User: How does a binder grip a largely helical surface where acidic side chains mingle with greasy ones? The target is an antirestriction protein from Actinomycetaceae: MNENTQEAFEAWVDSGMAEPRRFDESYQGYWPSFQDYLAEEVEEMQRSWTEEAVRYFDWNLYERDQLHSYTVCDAPNGGVYVFLDL

The starting nanobody, numbered sequentially along its chain, is: QVQLQESGGGLVQAGGSLRLSCAASGHTDNLNAMGWFRQAPGKEREFVGAISLVGTKTSYADSVKDRFTISRDNAKNTVYLEMNNLKPEDTAVYYCAAHYRLTISDLKPEEIDYWGQGTQVTVSS

A model of the two together, with the target as the first chain:
Amino acid sequence: MNENTQEAFEAWVDSGMAEPRRFDESYQGYWPSFQDYLAEEVEEMQRSWTEEAVRYFDWNLYERDQLHSYTVCDAPNGGVYVFLDL
Amino acid sequence: QVQLQESGGGLVQAGGSLRLSCAASGHTDNLNAMGWFRQAPGKEREFVGAISLVGTKTSYADSVKDRFTISRDNAKNTVYLEMNNLKPEDTAVYYCAAHYRLTISDLKPEEIDYWGQGTQVTVSS
Repeated sequence: MNENTQEAFEAWVDSGMAEPRRFDESYQGYWPSFQDYLAEEVEEMQRSWTEEAVRYFDWNLYERDQLHSYTVCDAPNGGVYVFLDL
Repeated sequence: QVQLQESGGGLVQAGGSLRLSCAASGHTDNLNAMGWFRQAPGKEREFVGAISLVGTKTSYADSVKDRFTISRDNAKNTVYLEMNNLKPEDTAVYYCAAHYRLTISDLKPEEIDYWGQGTQVTVSS
């Protein structure tokens, strides 16, 4: 485990949500913010959307709903570590 | 439905700096990206750079990388282009652009939903 992965793991353990055997499945990486993480996923999804779906997508609702499925841990120097809750 | 208004263009000496602004008004709630294109005389409109309105991501054309910086003020729906170390080849009409899709890399004019009227930047040698 490299230094960034070790720091992410320790943050996840400190959050109380860690399932250590499932780190590789859960860890979604280091991001400047949770919004940046979600934006990358939605950008990929938009490749198959109609223009109307793109125009009227409700970001606030999407982010709120997605947070129920993730543990987001602050990194010491800024940014976040994102974990999928399995 | 969305109006974009640029400001800040003008005449500047080579090596100088200039800051452009673009204010978005109207039905702006679902715009996900704003940015800048430019068009020199006799050339096609080309991508300069863009900023995501969701998160922190920016993207720049290679020709302006490290000299130009895009930033935003979400409270005012305003995007800025700070241009440093300007060269005569930067002379162009600069257009504000906005679109609904999240992609901001290597944009083409046909991917843009709204355009501003443009502001002239002239760099003298």

Model: It has to cover nonpolar patches without stranding nearby charges away from water. All structures and binding effects here are computed estimates that only experiments could confirm.

User: The first candidate makes the swaps S52R and T103A. Binder Ser52 in CDR2 has no steady contact, and Thr103 in CDR3 hydrogen-bonds to target Glu43.

Model: It far outperforms the start in silico and becomes the working design. Arg52 lies against target Ala39 and forms salt bridges with Glu40 and Glu43, while binder Lys57 gives up Glu43. Ala103 still touches Glu43. Charge pairing probably helps, though neither swap is isolated.

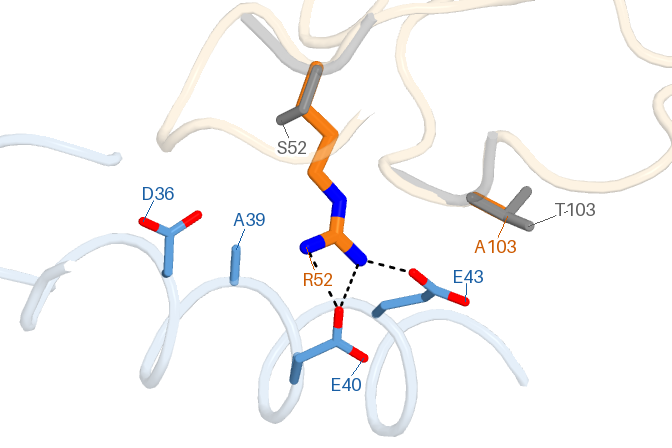
S52R and T103A near target Ala39, Glu40 and Glu43, with old side chains gray, new ones orange and target residues blue. Only one of the repeated predictions is pictured each time, with dashes for its possible hydrogen bonds; the discussion ignores those that don't recur across predictions.

User: What about K57D and R101Y? Binder Lys57 now pairs with target Glu40; Arg101 pairs with Glu51, touches Val54 and hydrogen-bonds to Gln46's backbone.

Model: This candidate scores far below the working design. Asp57 brings negative charge near target Glu40, and Tyr101 merely rests on Gln46 and Val54. Repulsion and lost salt bridges are likely causes.

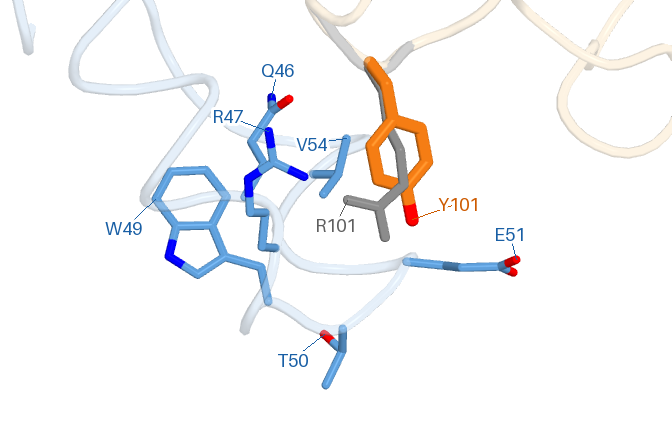
R101Y beside target Gln46, Glu51 and Val54.

User: And N30L with Y100V? Binder Asn30 in CDR1 hydrogen-bonds to target Arg55's backbone, and Tyr100 leans on that arginine.

Model: The prediction is essentially unchanged, so the working design stays. Neither new residue makes steady contact, and the nanobody binds in another pose, so the tie says little about the old contacts.

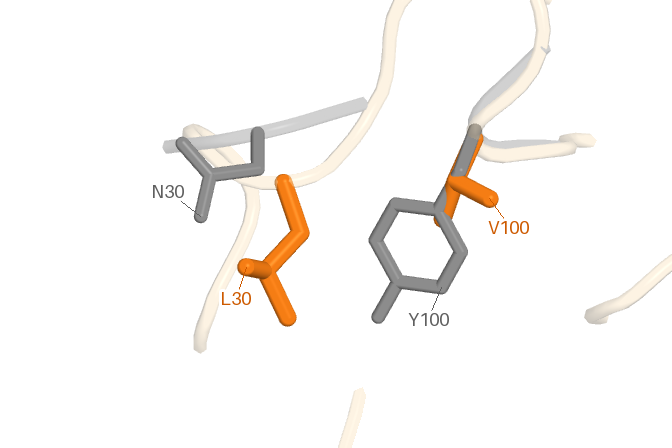
N30L and Y100V, with the old binder overlaid on the new pose.

User: Next come V54F and L102M. Binder Val54 touches target Gln35 and Trp59. Leu102 sits against Ala39, Val42, Glu43 and Trp59, its backbone hydrogen-bonded to Gln46.

Model: The pair is predicted to boost binding and is carried forward. Both keep the same partners; binder Tyr100 gains target Val54, while binder Asn32 loses its hydrogen bond to Trp59. A larger ring and a flexible methionine may fit this patch more closely.

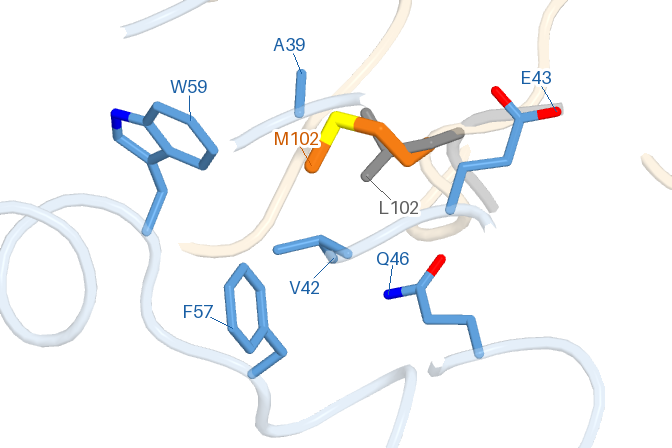
L102M among target Ala39, Val42, Glu43 and Trp59.

User: How do N32Y and A103T fare? Binder Asn32 grazes target Phe57 and Trp59, and Ala103 contacts Glu43.

Model: They are much inferior by the score. Tyr32 meets target Trp59 and binder Phe54 reaches Glu63, but Thr103 hardly reaches Glu43 and binder Met102 loses Ala39. The added bulk may unseat CDR3.

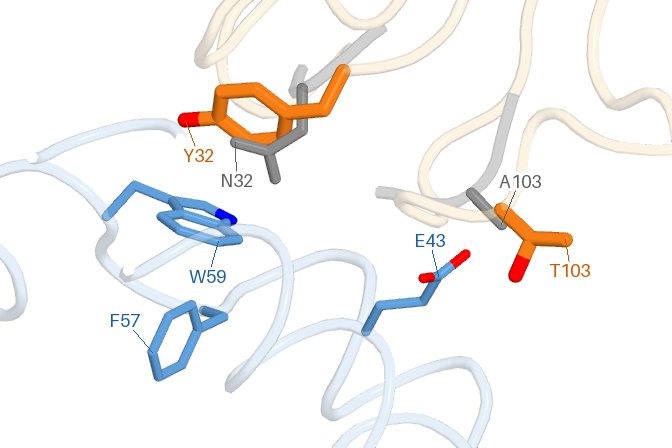
N32Y and A103T near target Glu43, Phe57 and Trp59.

User: Suppose N32F replaces that lightly engaged asparagine, alongside Y100P. Binder Tyr100 covers target Val54 and Arg55.

Model: That candidate underperforms in silico. Phe32 contacts target Phe57 and Trp59; Pro100 keeps Val54 and gains a backbone hydrogen bond to Gln46, but leaves Arg55. That loss may outweigh the gains.

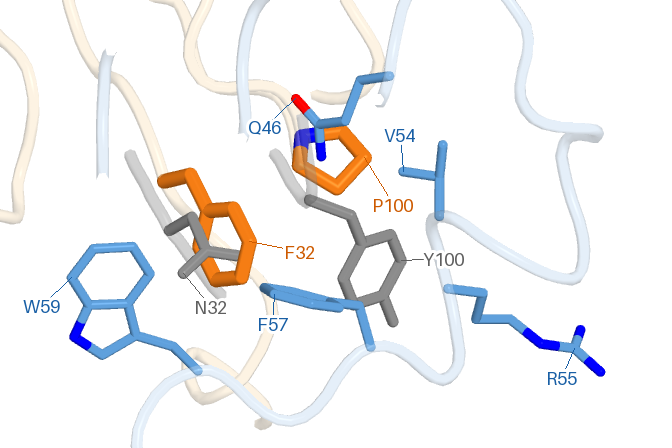
Y100P and N32F near target Val54, Arg55, Phe57 and Trp59.

User: And F54L with R101F? Binder Phe54 spans target Gln35 and Trp59; Arg101 touches Val54 and hydrogen-bonds to Gln46's backbone.

Model: Predicted binding diminishes sharply. Leu54 keeps only target Trp59, and Phe101 just brushes Gln46 and Val54. Shorter reach and a missing hydrogen bond could both contribute.

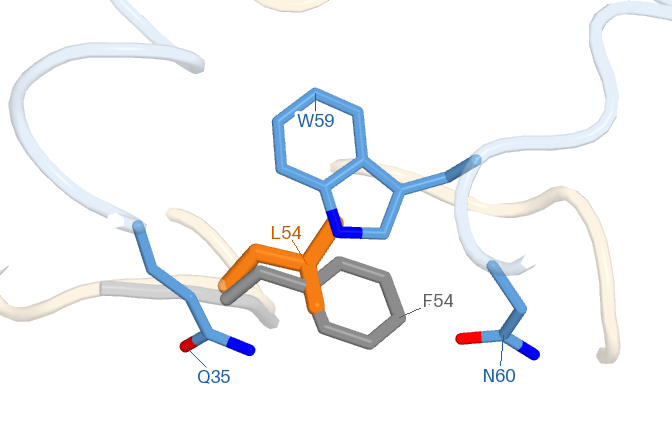
F54L beside target Gln35 and Trp59.

User: What of N30V and T56H? Binder Asn30 bonds to target Arg55's backbone, and Thr56 hydrogen-bonds to Asp36 through both backbone and side chain.

Model: These score below the working design. The pose changes, leaving Val30 without a steady partner and His56 against target Glu25. The lost hydrogen bonds may have helped fix the orientation.

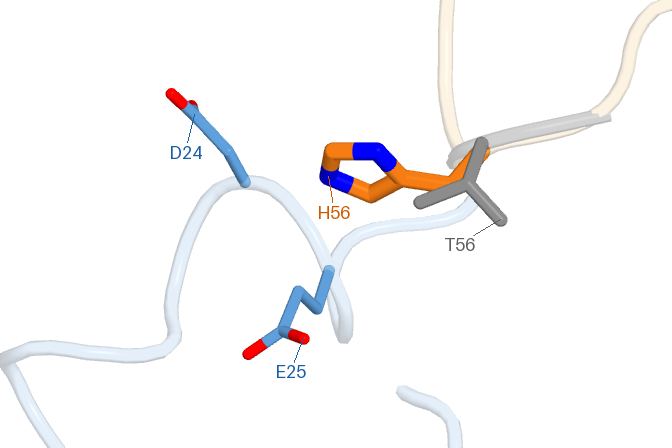
T56H near target Asp24 and Glu25, with the old binder overlaid on the new pose.

User: Then T56K and A103K, where binder Thr56 holds target Asp36 and Ala103 touches Glu43?

Model: They underperform badly in silico, and the pose shifts. Lys56 touches target Pro32 and keeps only the backbone bond to Asp36, while binder Gly55 loses its backbone bond to Gln35. Lys103 contacts Glu43. Neither lysine forms a salt bridge, suggesting that charge needs suitable geometry.

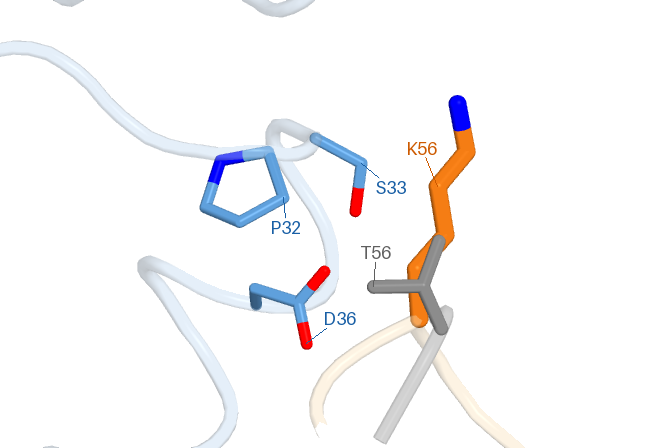
T56K beside target Pro32, Ser33 and Asp36.

User: Consider R52H and M102E. Binder Arg52 pairs with target Glu40 and Glu43, and Met102 nestles among Ala39, Val42, Glu43 and Trp59.

Model: The result is far inferior by the score, and no reliable binding arrangement emerges. Removing a positive charge while pushing a carboxylate into a greasy, acid-flanked patch is plausibly costly.

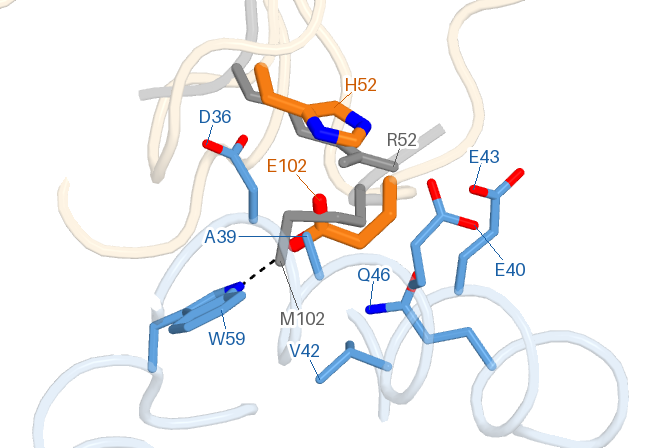
M102E and R52H with target Glu40, Val42, Glu43 and Trp59.

User: How about N32L and I104V? Binder Asn32 skims target Phe57 and Trp59, and Ile104 in CDR3 has no steady contact.

Model: This candidate scores above the working design and replaces it. Leu32 settles against target Phe57, while Val104 remains unengaged. Binder Asn30 moves its hydrogen bond from Arg55's backbone to Phe57's, and binder Tyr100 gains bonds to Gln46 and Arg55. Leucine may suit the available space, though an indirect effect of Val104 is possible.

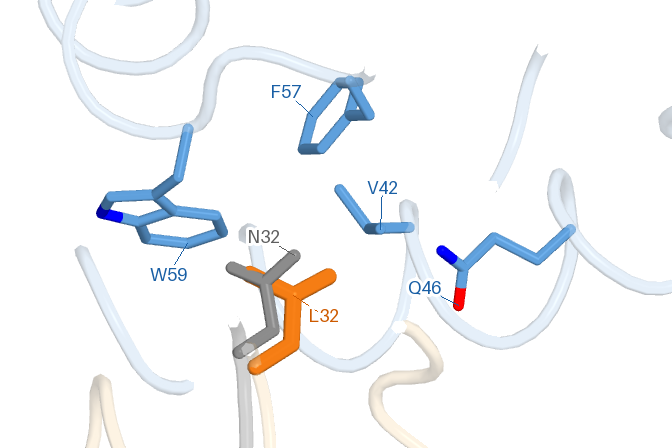
N32L near target Phe57 and Trp59.

User: And F54N with Y100W? Binder Phe54 contacts target Gln35 and Trp59; Tyr100 covers Val54 and Arg55 and hydrogen-bonds to Arg55 and Gln46.

Model: They are predicted to diminish binding. Asn54 retains only target Trp59, and Trp100 loses the hydrogen bond to Arg55. Binder Gly55 and Thr56 also lose backbone bonds, so CDR2 probably sits less securely.

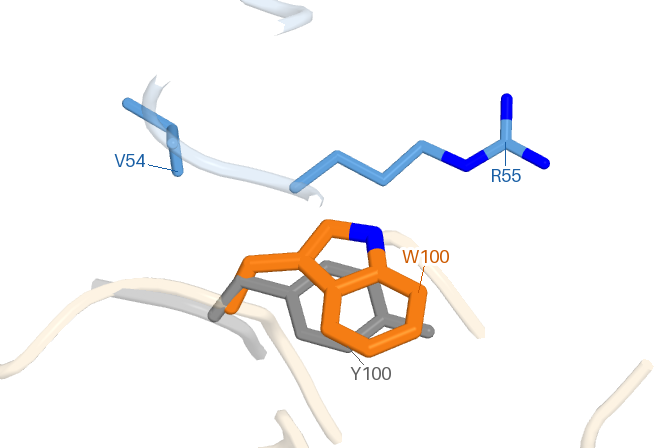
Y100W beside target Val54 and Arg55.

User: What happens with L32V and G55L? Binder Leu32 touches target Phe57, and Gly55's backbone bonds to Gln35.

Model: The candidate scores well below the working design. Val32 has no steady contact, Leu55 rests on target Gln35 without the bond, and binder Phe54 loses Gln35 and Trp59. Valine may be too short, and replacing glycine may distort CDR2.

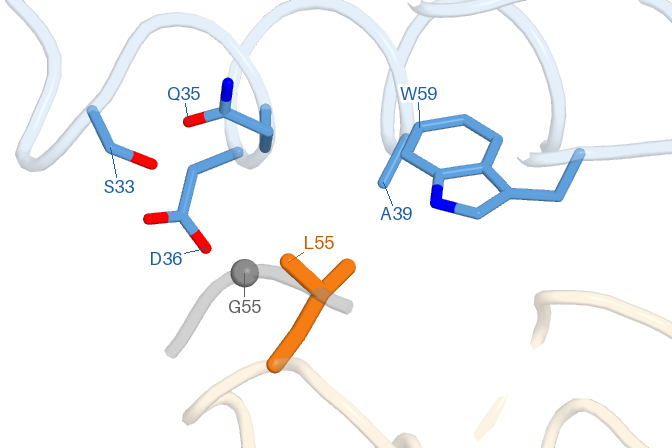
G55L near target Gln35, Asp36 and Trp59.

User: Take R52Y and R101Y. Binder Arg52 pairs with target Glu40 and Glu43, and Arg101 with Glu51.

Model: A steep drop in binding is predicted. Tyr52 touches target Ala39 and hydrogen-bonds to Glu43, and Tyr101 lies on Gln46 and Val54. Neutral rings apparently cannot replace the salt bridges.

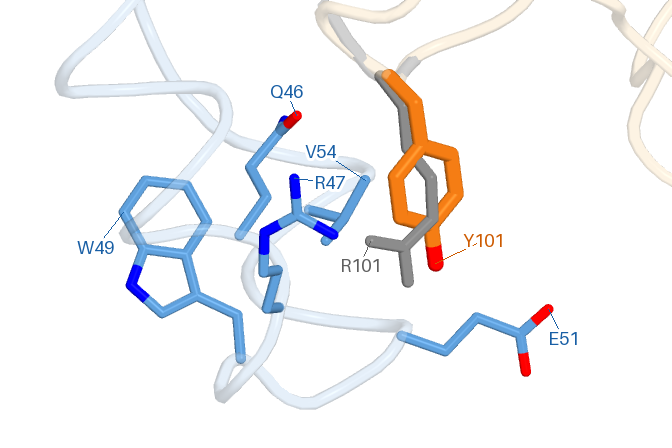
R101Y near target Gln46, Glu51 and Val54.

User: And R52H with G55Y, given binder Arg52's glutamate pairing and Gly55's bond to target Gln35?

Model: This pair heavily underperforms in silico. His52 has no steady partner, and Tyr55 lies across target Gln35 and Ala39. Binder Lys57 gains a salt bridge to Asp36, but Thr56 loses its bonds there. The new contacts seem a poor trade.

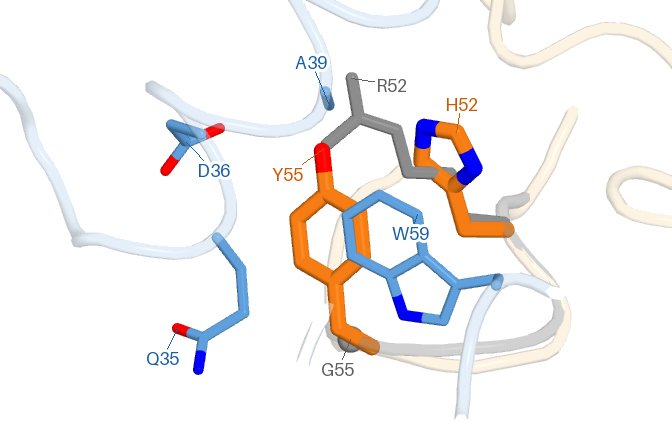
G55Y and R52H near target Gln35, Asp36 and Ala39, with the old binder overlaid on the new pose.

User: What about L32W and F54H? Binder Leu32 meets target Phe57, and Phe54 meets Gln35 and Trp59.

Model: They are markedly inferior by the score. Trp32 contacts target Phe57 and Trp59, and His54 hydrogen-bonds to Trp59 but leaves Gln35. Binder Gly55 and Tyr100 lose backbone bonds, perhaps through crowding around Trp59.

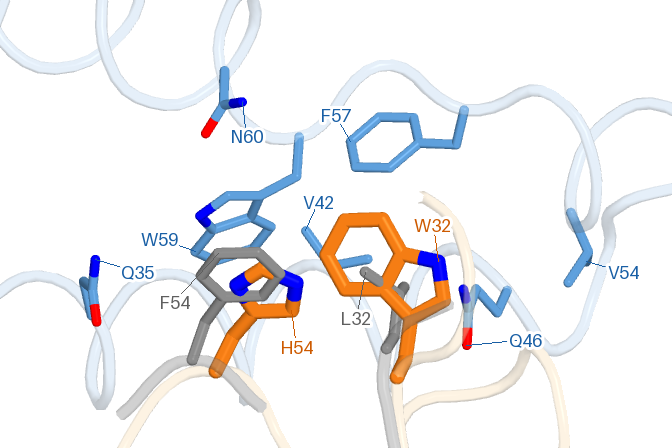
L32W and F54H near target Gln35, Phe57 and Trp59.

User: Which design comes out best?

Model: The one carrying N32L, S52R, V54F, L102M, T103A and I104V. It scores far above the start, with a confidently predicted interface: QVQLQESGGGLVQAGGSLRLSCAASGHTDNLLAMGWFRQAPGKEREFVGAIRLFGTKTSYADSVKDRFTISRDNAKNTVYLEMNNLKPEDTAVYYCAAHYRMAVSDLKPEEIDYWGQGTQVTVSS

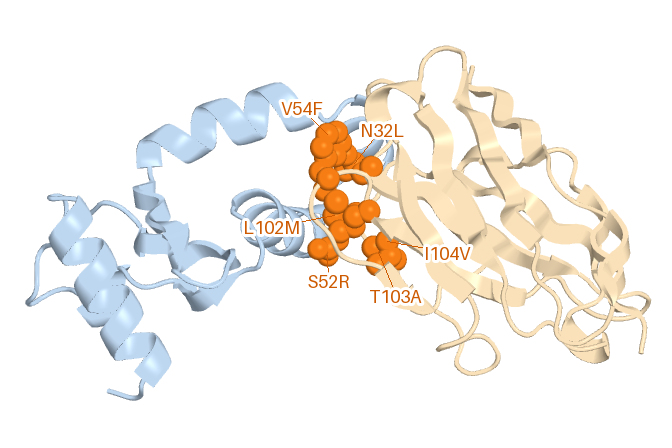
The final complex, with the target pale blue, the binder pale orange and changed side chains as orange spheres.

User: So what does this target want?

Model: Swaps come in pairs, so individual roles are inferred. The predictions favor positive binder side chains placed to meet target acids: Arg52 for Glu40 and Glu43, Lys57 for Glu40, and Arg101 for Glu51. Around target Trp59 and Phe57, they favor fitted nonpolar residues: binder Phe54, Met102 and the medium-sized Leu32. Binder Gly55 and Thr56 supply hydrogen bonds to target Gln35 and Asp36, and binder Asn30 and Tyr100 engage target Arg55.

On the binder, the predictions argue against acids at 57 or 102, rings at 32 or in place of either arginine, polar residues at 54, and extra bulk at 55, 56 or 103.